Designing a minibinder against a viral CRAL-TRIO domain protein

The target is a CRAL-TRIO domain-containing protein from a viral metagenome, possibly one domain of a larger protein.

Target sequence: MASATNIKIESFIDNKKQIHSQIFTHFSSNENIKNTKKNIMKSCMNDVLSHLCFSLDSENIILDFRYFKFLSSYENYDLMISYIVSVIQNVLKNKETIIFHVNMDTITLLHVEKHFGFIKNFSQILNNKFPDRLDICYIYNASFVFSKILGIVSVFIDKTTQQKIKLVKEI

The starting binder has 65 residues: EELKFDFKKFKKYFPEIESKPVKKALKKFLNKDDEDNREFLAVMVRIFYRNGLVSEEIFEKVFPV

Modelled complex:
Amino acid sequence: MASATNIKIESFIDNKKQIHSQIFTHFSSNENIKNTKKNIMKSCMNDVLSHLCFSLDSENIILDFRYFKFLSSYENYDLMISYIVSVIQNVLKNKETIIFHVNMDTITLLHVEKHFGFIKNFSQILNNKFPDRLDICYIYNASFVFSKILGIVSVFIDKTTQQKIKLVKEI
Amino acid sequence: EELKFDFKKFKKYFPEIESKPVKKALKKFLNKDDEDNREFLAVMVRIFYRNGLVSEEIFEKVFPV
């Protein structure tokens, strides 16, 4: 009796914590990025894209910008955006909103400046195709640059979207 | 290397920036003159200039030759 009740209560309390822990563990793992780096000449574009963006369970979408550098030529911007859009569309078949989990590890202010065209175009496409479909955007591994990045991006996005961008502090 | 950001000129010409969202984003950095702050402001002003939110006249005064 108490064991079954405790399992149910603990499972309910831990669901949100478990999802964040799973995502932290994924973003702390370097195995896939090391394999991609070693095999850059052998990796197909879809393999790299599948590490850049994928859905978890429910409405959660991973966007791992550690893989951006393998795709960061200007010719690949449209391909990356189309792929990310397809992942979002697949989740939205059964869900009203999405939750983004964005890994900003390895991203510097100079990267933001260099690739600002991508950031602006991506934001515009998401606003046009998916108005009001974002629940929350969680940002990981950006504690020292987060306020600076948000200060720049806030000029180009509306207040409603800005309020949905949250920094996740590491455990 | 590129043109050097002039923080004193930035403070002088900040009131002439027309875009309110740009002014709001830049405002909190007006009172801190250190190397990290200058580098960040340089990035911000370059991005805003390239996107037509800071005039060429102001950009050239803040990044003098």

The site lies on target helices, spanning Leu109 to Lys120 and Ser147 to Phe156. Every structure and binding outcome here is a computational prediction, with nothing measured. Each round makes swaps in the binder and is compared with the parent sequence, the best design so far.

Round 1. The binder's Met44 rests on the target's Ile152, while its Asn51 touches Phe116 and Phe156 and hydrogen-bonds to Lys120. What follows from M44N and N51L? Prediction: The variant ranks far worse, with no reliable placement on the target. Asparagine probably covers Ile152 poorly, and leucine cannot keep the hydrogen bond, so either swap could be responsible.

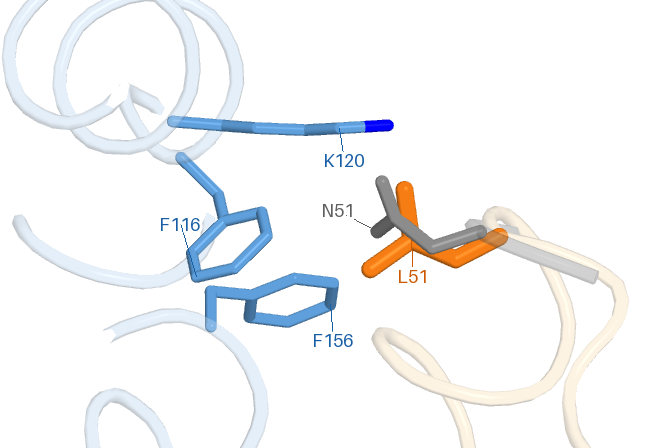
N51L beside the target's Phe116, Lys120 and Phe156, with the old side chain gray, the new one orange and target residues blue. Throughout, dashed lines are the polar contacts of just the one model drawn; the text goes by what most predictions agree on, which may be fewer bonds.

Round 2. How does the binder fare with V22L and R50D, given that Val22 grazes the target's Val155 and Arg50 forms a salt bridge with Glu113? Prediction: It is expected to be a weaker binder. Leu22 still only grazes Val155, and Asp50 has no lasting contact. Replacing a salt bridge with a like charge near Glu113 is a plausible cause.

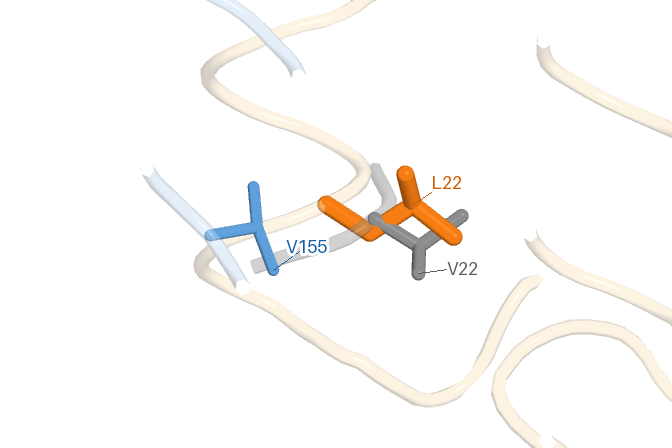
V22L beside the target's Val155.

Round 3. The binder's Phe48 lies against the target's Val155 and Phe156, and Val22 brushes Val155. What do V22T and F48R do? Prediction: The modelled interaction gets much weaker, and the binder's position becomes uncertain. Both swaps bring polar groups to a greasy surface, where arginine's charge is probably the more costly.

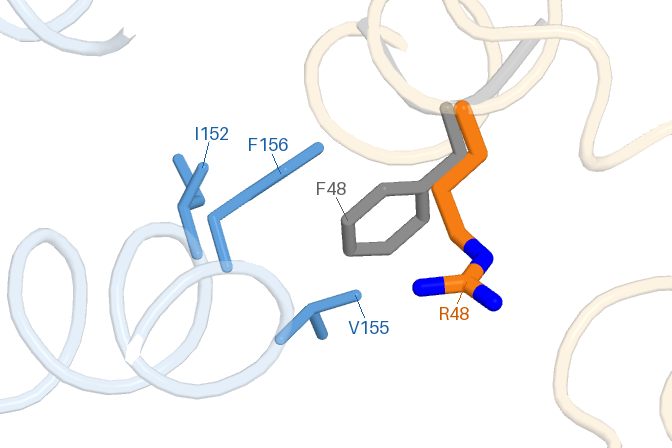
F48R laid onto the earlier design's pose, with the target's Ile152, Val155 and Phe156.

Round 4. Consider P21E and K24E in the binder's second helix, where Pro21 sits against the target's Val155 and Lys24 has no regular partner. Does the added negative charge matter? Prediction: The ranking is essentially unchanged, and the parent sequence stays. Glu21 only skims Val155 and Glu24 makes no steady contact, suggesting that this edge contributes little.

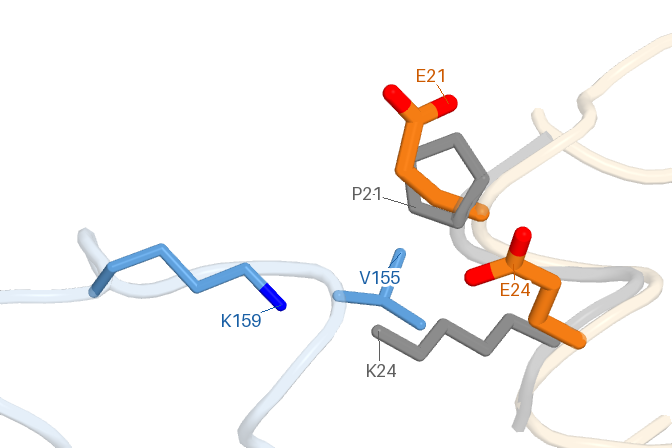
P21E and K24E with the target's Val155 and Lys159.

Round 5. In the binder's third helix, Phe40 contacts the target's Leu109, Lys148 and Ile152, and Val43 leans on Glu113. What comes of F40Y with V43N? Prediction: A large predicted loss follows, with no dependable bound arrangement. The new hydroxyl and amide may be shielded from water without finding hydrogen-bond partners, though their effects cannot be separated.

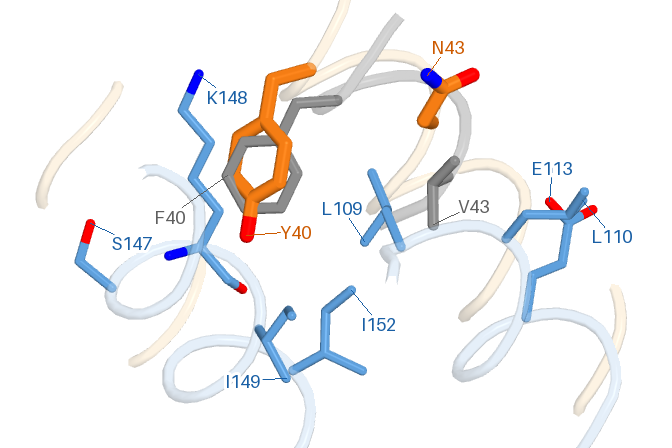
F40Y and V43N among target residues including Leu109, Glu113, Lys148 and Ile152.

Round 6. The binder's Ile47 nestles among the target's Glu113, Phe116, Ile152 and Phe156, and Arg50 pairs with Glu113. Where do I47P and R50T lead? Prediction: The pair is computed to be highly unfavorable, and no convincing complex emerges. Proline lacks the backbone NH that a helix needs and probably distorts this one, while threonine cannot form the salt bridge.

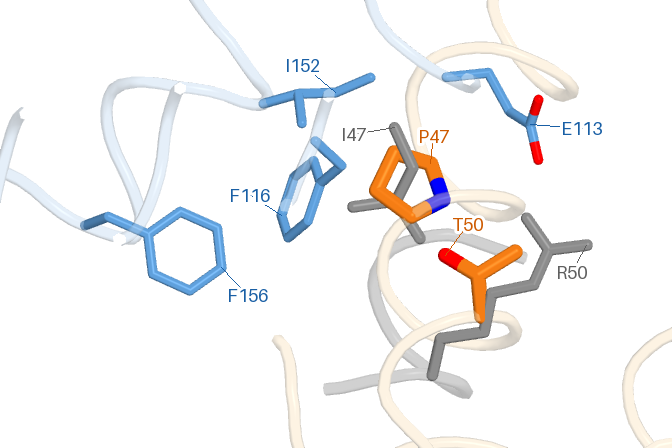
I47P and R50T with the target's Glu113, Phe116, Ile152 and Phe156.

Round 7. Return to the binder's Phe40, against the target's Leu109, Lys148 and Ile152, and Val43, against Glu113. What about F40R and V43H? Prediction: This design ranks far worse and cannot be placed with confidence. Arginine may repel Lys148, and histidine's polar ring may fit poorly where valine sat.

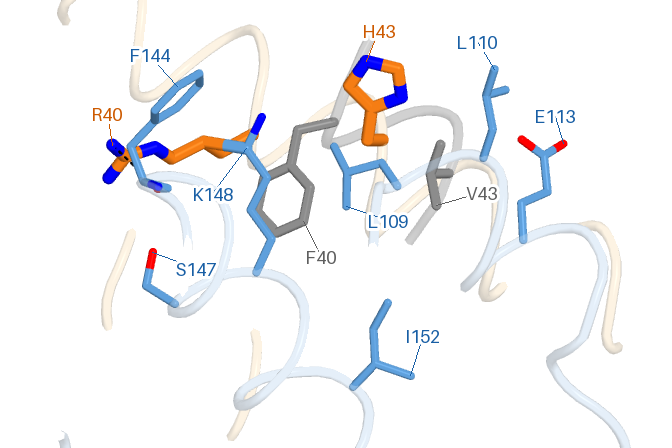
F40R and V43H among target residues including Leu109, Glu113, Lys148 and Ile152.

Round 8. The binder's Val43 touches the target's Glu113, and Leu53, in a loop, touches Phe156. What happens when V43I adds a carbon and L53V removes one? Prediction: The modelled interaction gets stronger, and both swaps enter the parent sequence. Ile43 reaches Leu109 and Leu110 as well as Glu113, and Val53 meets both Val155 and Phe156. Elsewhere, Val22 settles onto Val155 and Phe48 gains Ile152, while Ile47 loses Phe156. Broader nonpolar contact probably helps, but neither swap can claim the credit alone.

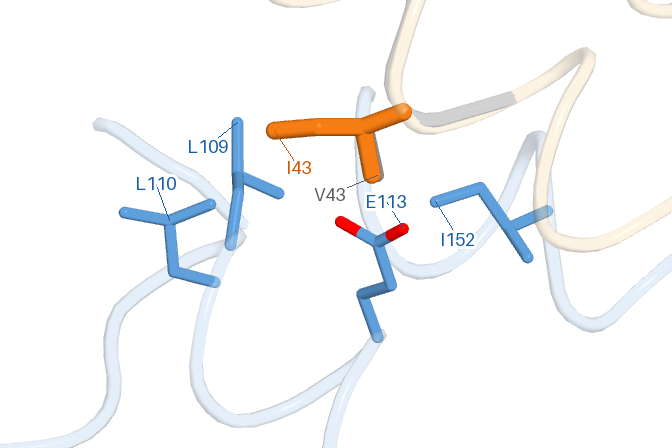
V43I with the target's Leu109, Leu110, Glu113 and Ile152.

Round 9. Next come L30S, at a binder loop residue with no steady target contact, and F40D, which removes the ring lying against the target's Leu109, Lys148 and Ile152. Which way does the design move? Prediction: The result is a predicted gain, and both swaps are carried forward. Asp40 gives up Ile152 but keeps Leu109 and Lys148, forming a salt bridge with the lysine. Met44 now touches Lys148 too, while Ser30 remains without a partner. Charge pairing may help, as may shedding the bulky ring.

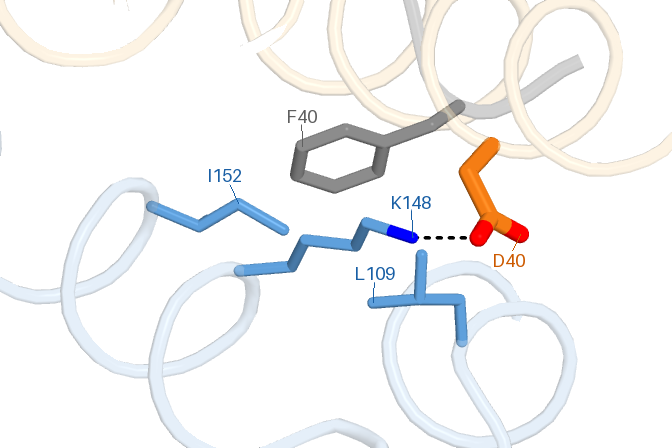
F40D with the target's Leu109, Lys148 and Ile152.

Round 10. The binder's Val22 now rests on the target's Val155, and Phe29 lies along Ser147 and Lys148. How do V22L and F29H compare? Prediction: The variant ranks worse. Leu22 makes only glancing contact with Val155, and His29 keeps Lys148 but loses Ser147. Leucine's shape may suit this spot less well, and the smaller, more polar ring probably covers less surface.

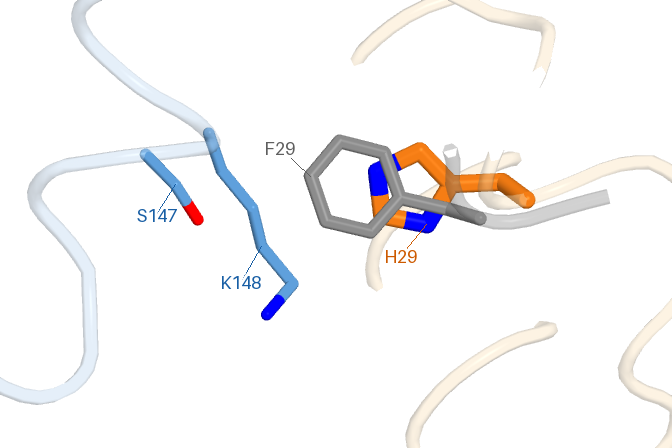
F29H with the target's Ser147 and Lys148.

Round 11. The binder's Ala25 faces the target's Gly151, while Asp40 touches Leu109 and holds its salt bridge with Lys148. What is the net effect of A25V and D40G? Prediction: This is expected to be a stronger binder, and it becomes the parent sequence. Val25 stays against Gly151, whose lack of a side chain plausibly leaves room for a larger neighbor. Gly40 hardly reaches Leu109 or Lys148, but Asn37 now hydrogen-bonds to that lysine, perhaps making up for the salt bridge. The contacts of Pro21 and Val53 with Val155 fade.

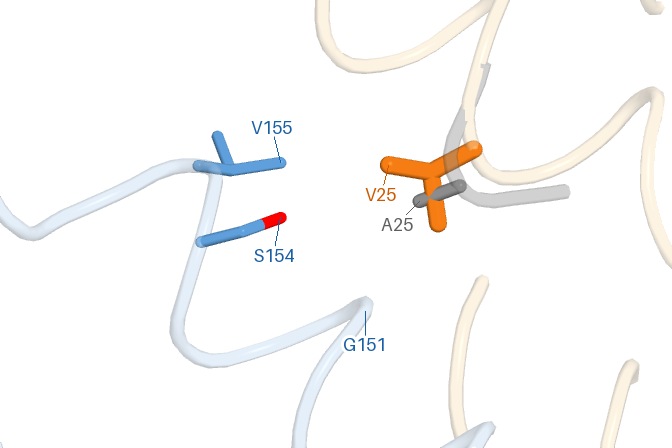
A25V with the target's Gly151, Ser154 and Val155.

Round 12. With the binder's Val22 against the target's Val155 and Asn37 hydrogen-bonded to Lys148, what do V22Y and N37K bring? Prediction: They bring a large predicted loss and leave the binding geometry unresolved. Tyrosine may crowd Val155, while lysine replaces a hydrogen-bond acceptor with a charge that should repel Lys148.

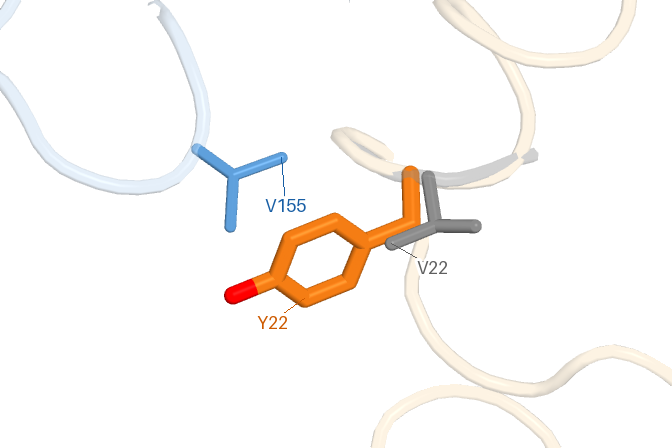
V22Y beside the target's Val155.

Round 13. The binder's Pro21 just skims the target's Val155, as Gly40 does Leu109 and Lys148. What if P21K and G40D put charges at both positions? Prediction: The design ranks about level, so neither swap is kept. Lys21 and Val53 contact Val155, and Asp40 regains Leu109 and the Lys148 salt bridge, but Asn37 loses its hydrogen bond. Asp40 and Asn37 seem to be alternative partners for the same lysine.

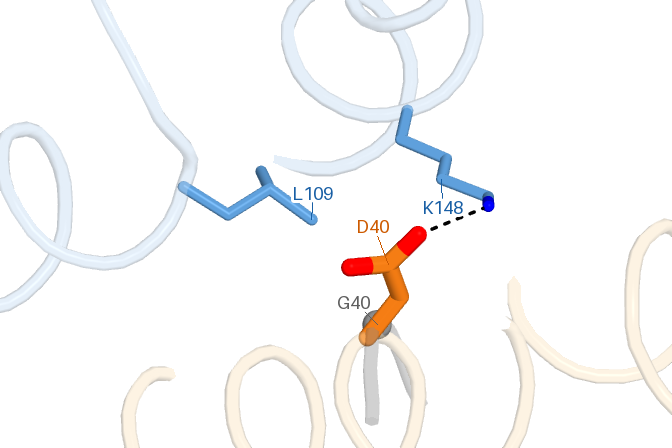
G40D with the target's Leu109 and Lys148.

Round 14. The binder's Phe48 now spans the target's Ile152, Val155 and Phe156, while Pro21 brushes Val155. How do P21S and F48R fare? Prediction: The modelled interaction gets far weaker, with no trustworthy placement. Both variants carrying F48R fall sharply, and other swaps at position 21 are tolerated, so putting a charge in place of the ring is the likelier cause.

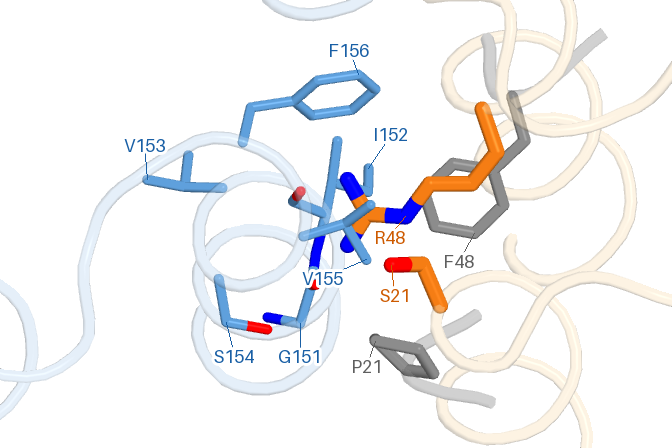
F48R and P21S laid onto the earlier design's pose, with target residues Gly151 through Phe156.

Round 15. Take P21K with E60N, where the binder's Pro21 lightly touches the target's Val155 and Glu60, in the fourth helix, has no lasting contact. Does anything shift? Prediction: No clear change is computed, and the parent sequence stands. Lys21 lies against Val155, while Asn60 finds no partner. The closer contact at this edge apparently adds little.

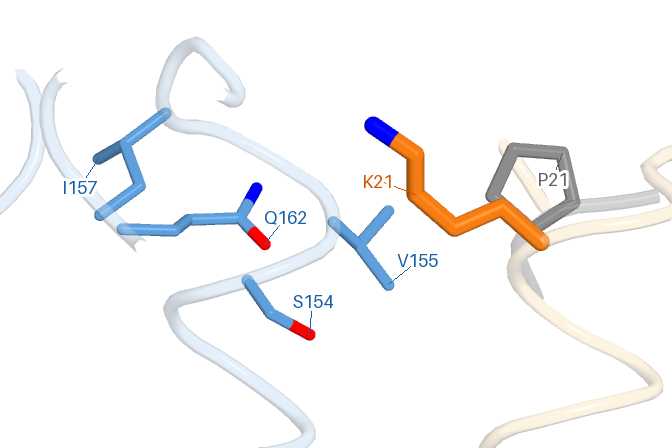
P21K with the target's Ser154, Val155, Ile157 and Gln162.

Round 16. The binder's Asn37 hydrogen-bonds to the target's Lys148, and Met44 lies across Lys148 and Ile152. What results from N37T and M44Q? Prediction: The combination is computed to be strongly unfavorable. Thr37 makes no steady contact, and Gln44 retains only Ile152. Both positions let go of Lys148, and a polar amide now meets Ile152, which together probably explain the drop.

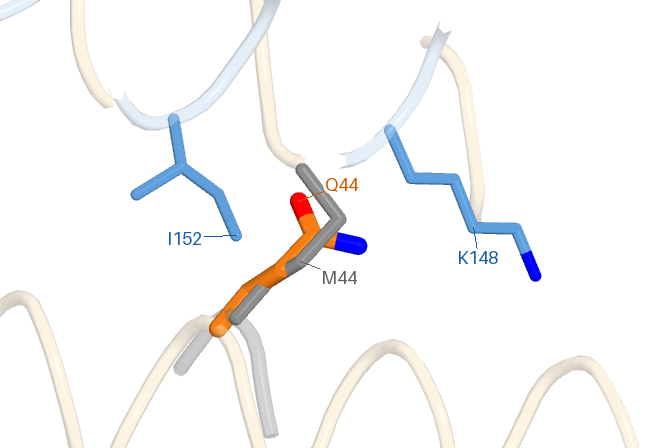
M44Q with the target's Lys148 and Ile152.

The best design overall comes from round 11. It carries A25V, L30S, F40G, V43I and L53V relative to the start, ranks far better, and has a confidently predicted interface.

Final sequence: EELKFDFKKFKKYFPEIESKPVKKVLKKFSNKDDEDNREGLAIMVRIFYRNGVVSEEIFEKVFPV

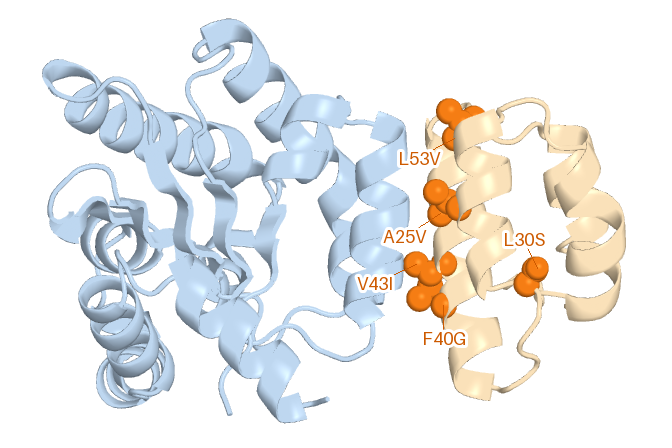
The final complex, with the target pale blue, the binder pale orange and side chains that differ from the start as orange spheres.

What does this target want from a binder? Because the swaps come in pairs, single-position lessons remain inferences. The predictions favor a nonpolar core on the binder's third helix: Ile43 against the target's Leu109 and Leu110, Met44 on Lys148 and Ile152, Ile47 among Val112, Phe116 and Ile152, and Phe48 over Ile152, Val155 and Phe156. Around it they favor compact valines at 22, 25 and 53, facing Val155, Gly151 and Phe156 respectively, and Phe29 along Ser147 and Lys148.

The target's charges are best matched, in these models, by Arg46 and Arg50 for Glu113, Asn51 for Lys120, and either Asn37 or Asp40 for Lys148. Position 40 needs no large side chain, and 21, 24 and 60 appear tolerant. The predictions argue against polar or charged replacements in the core, proline within the third helix, larger residues at 22, and like charges facing Glu113 or Lys148.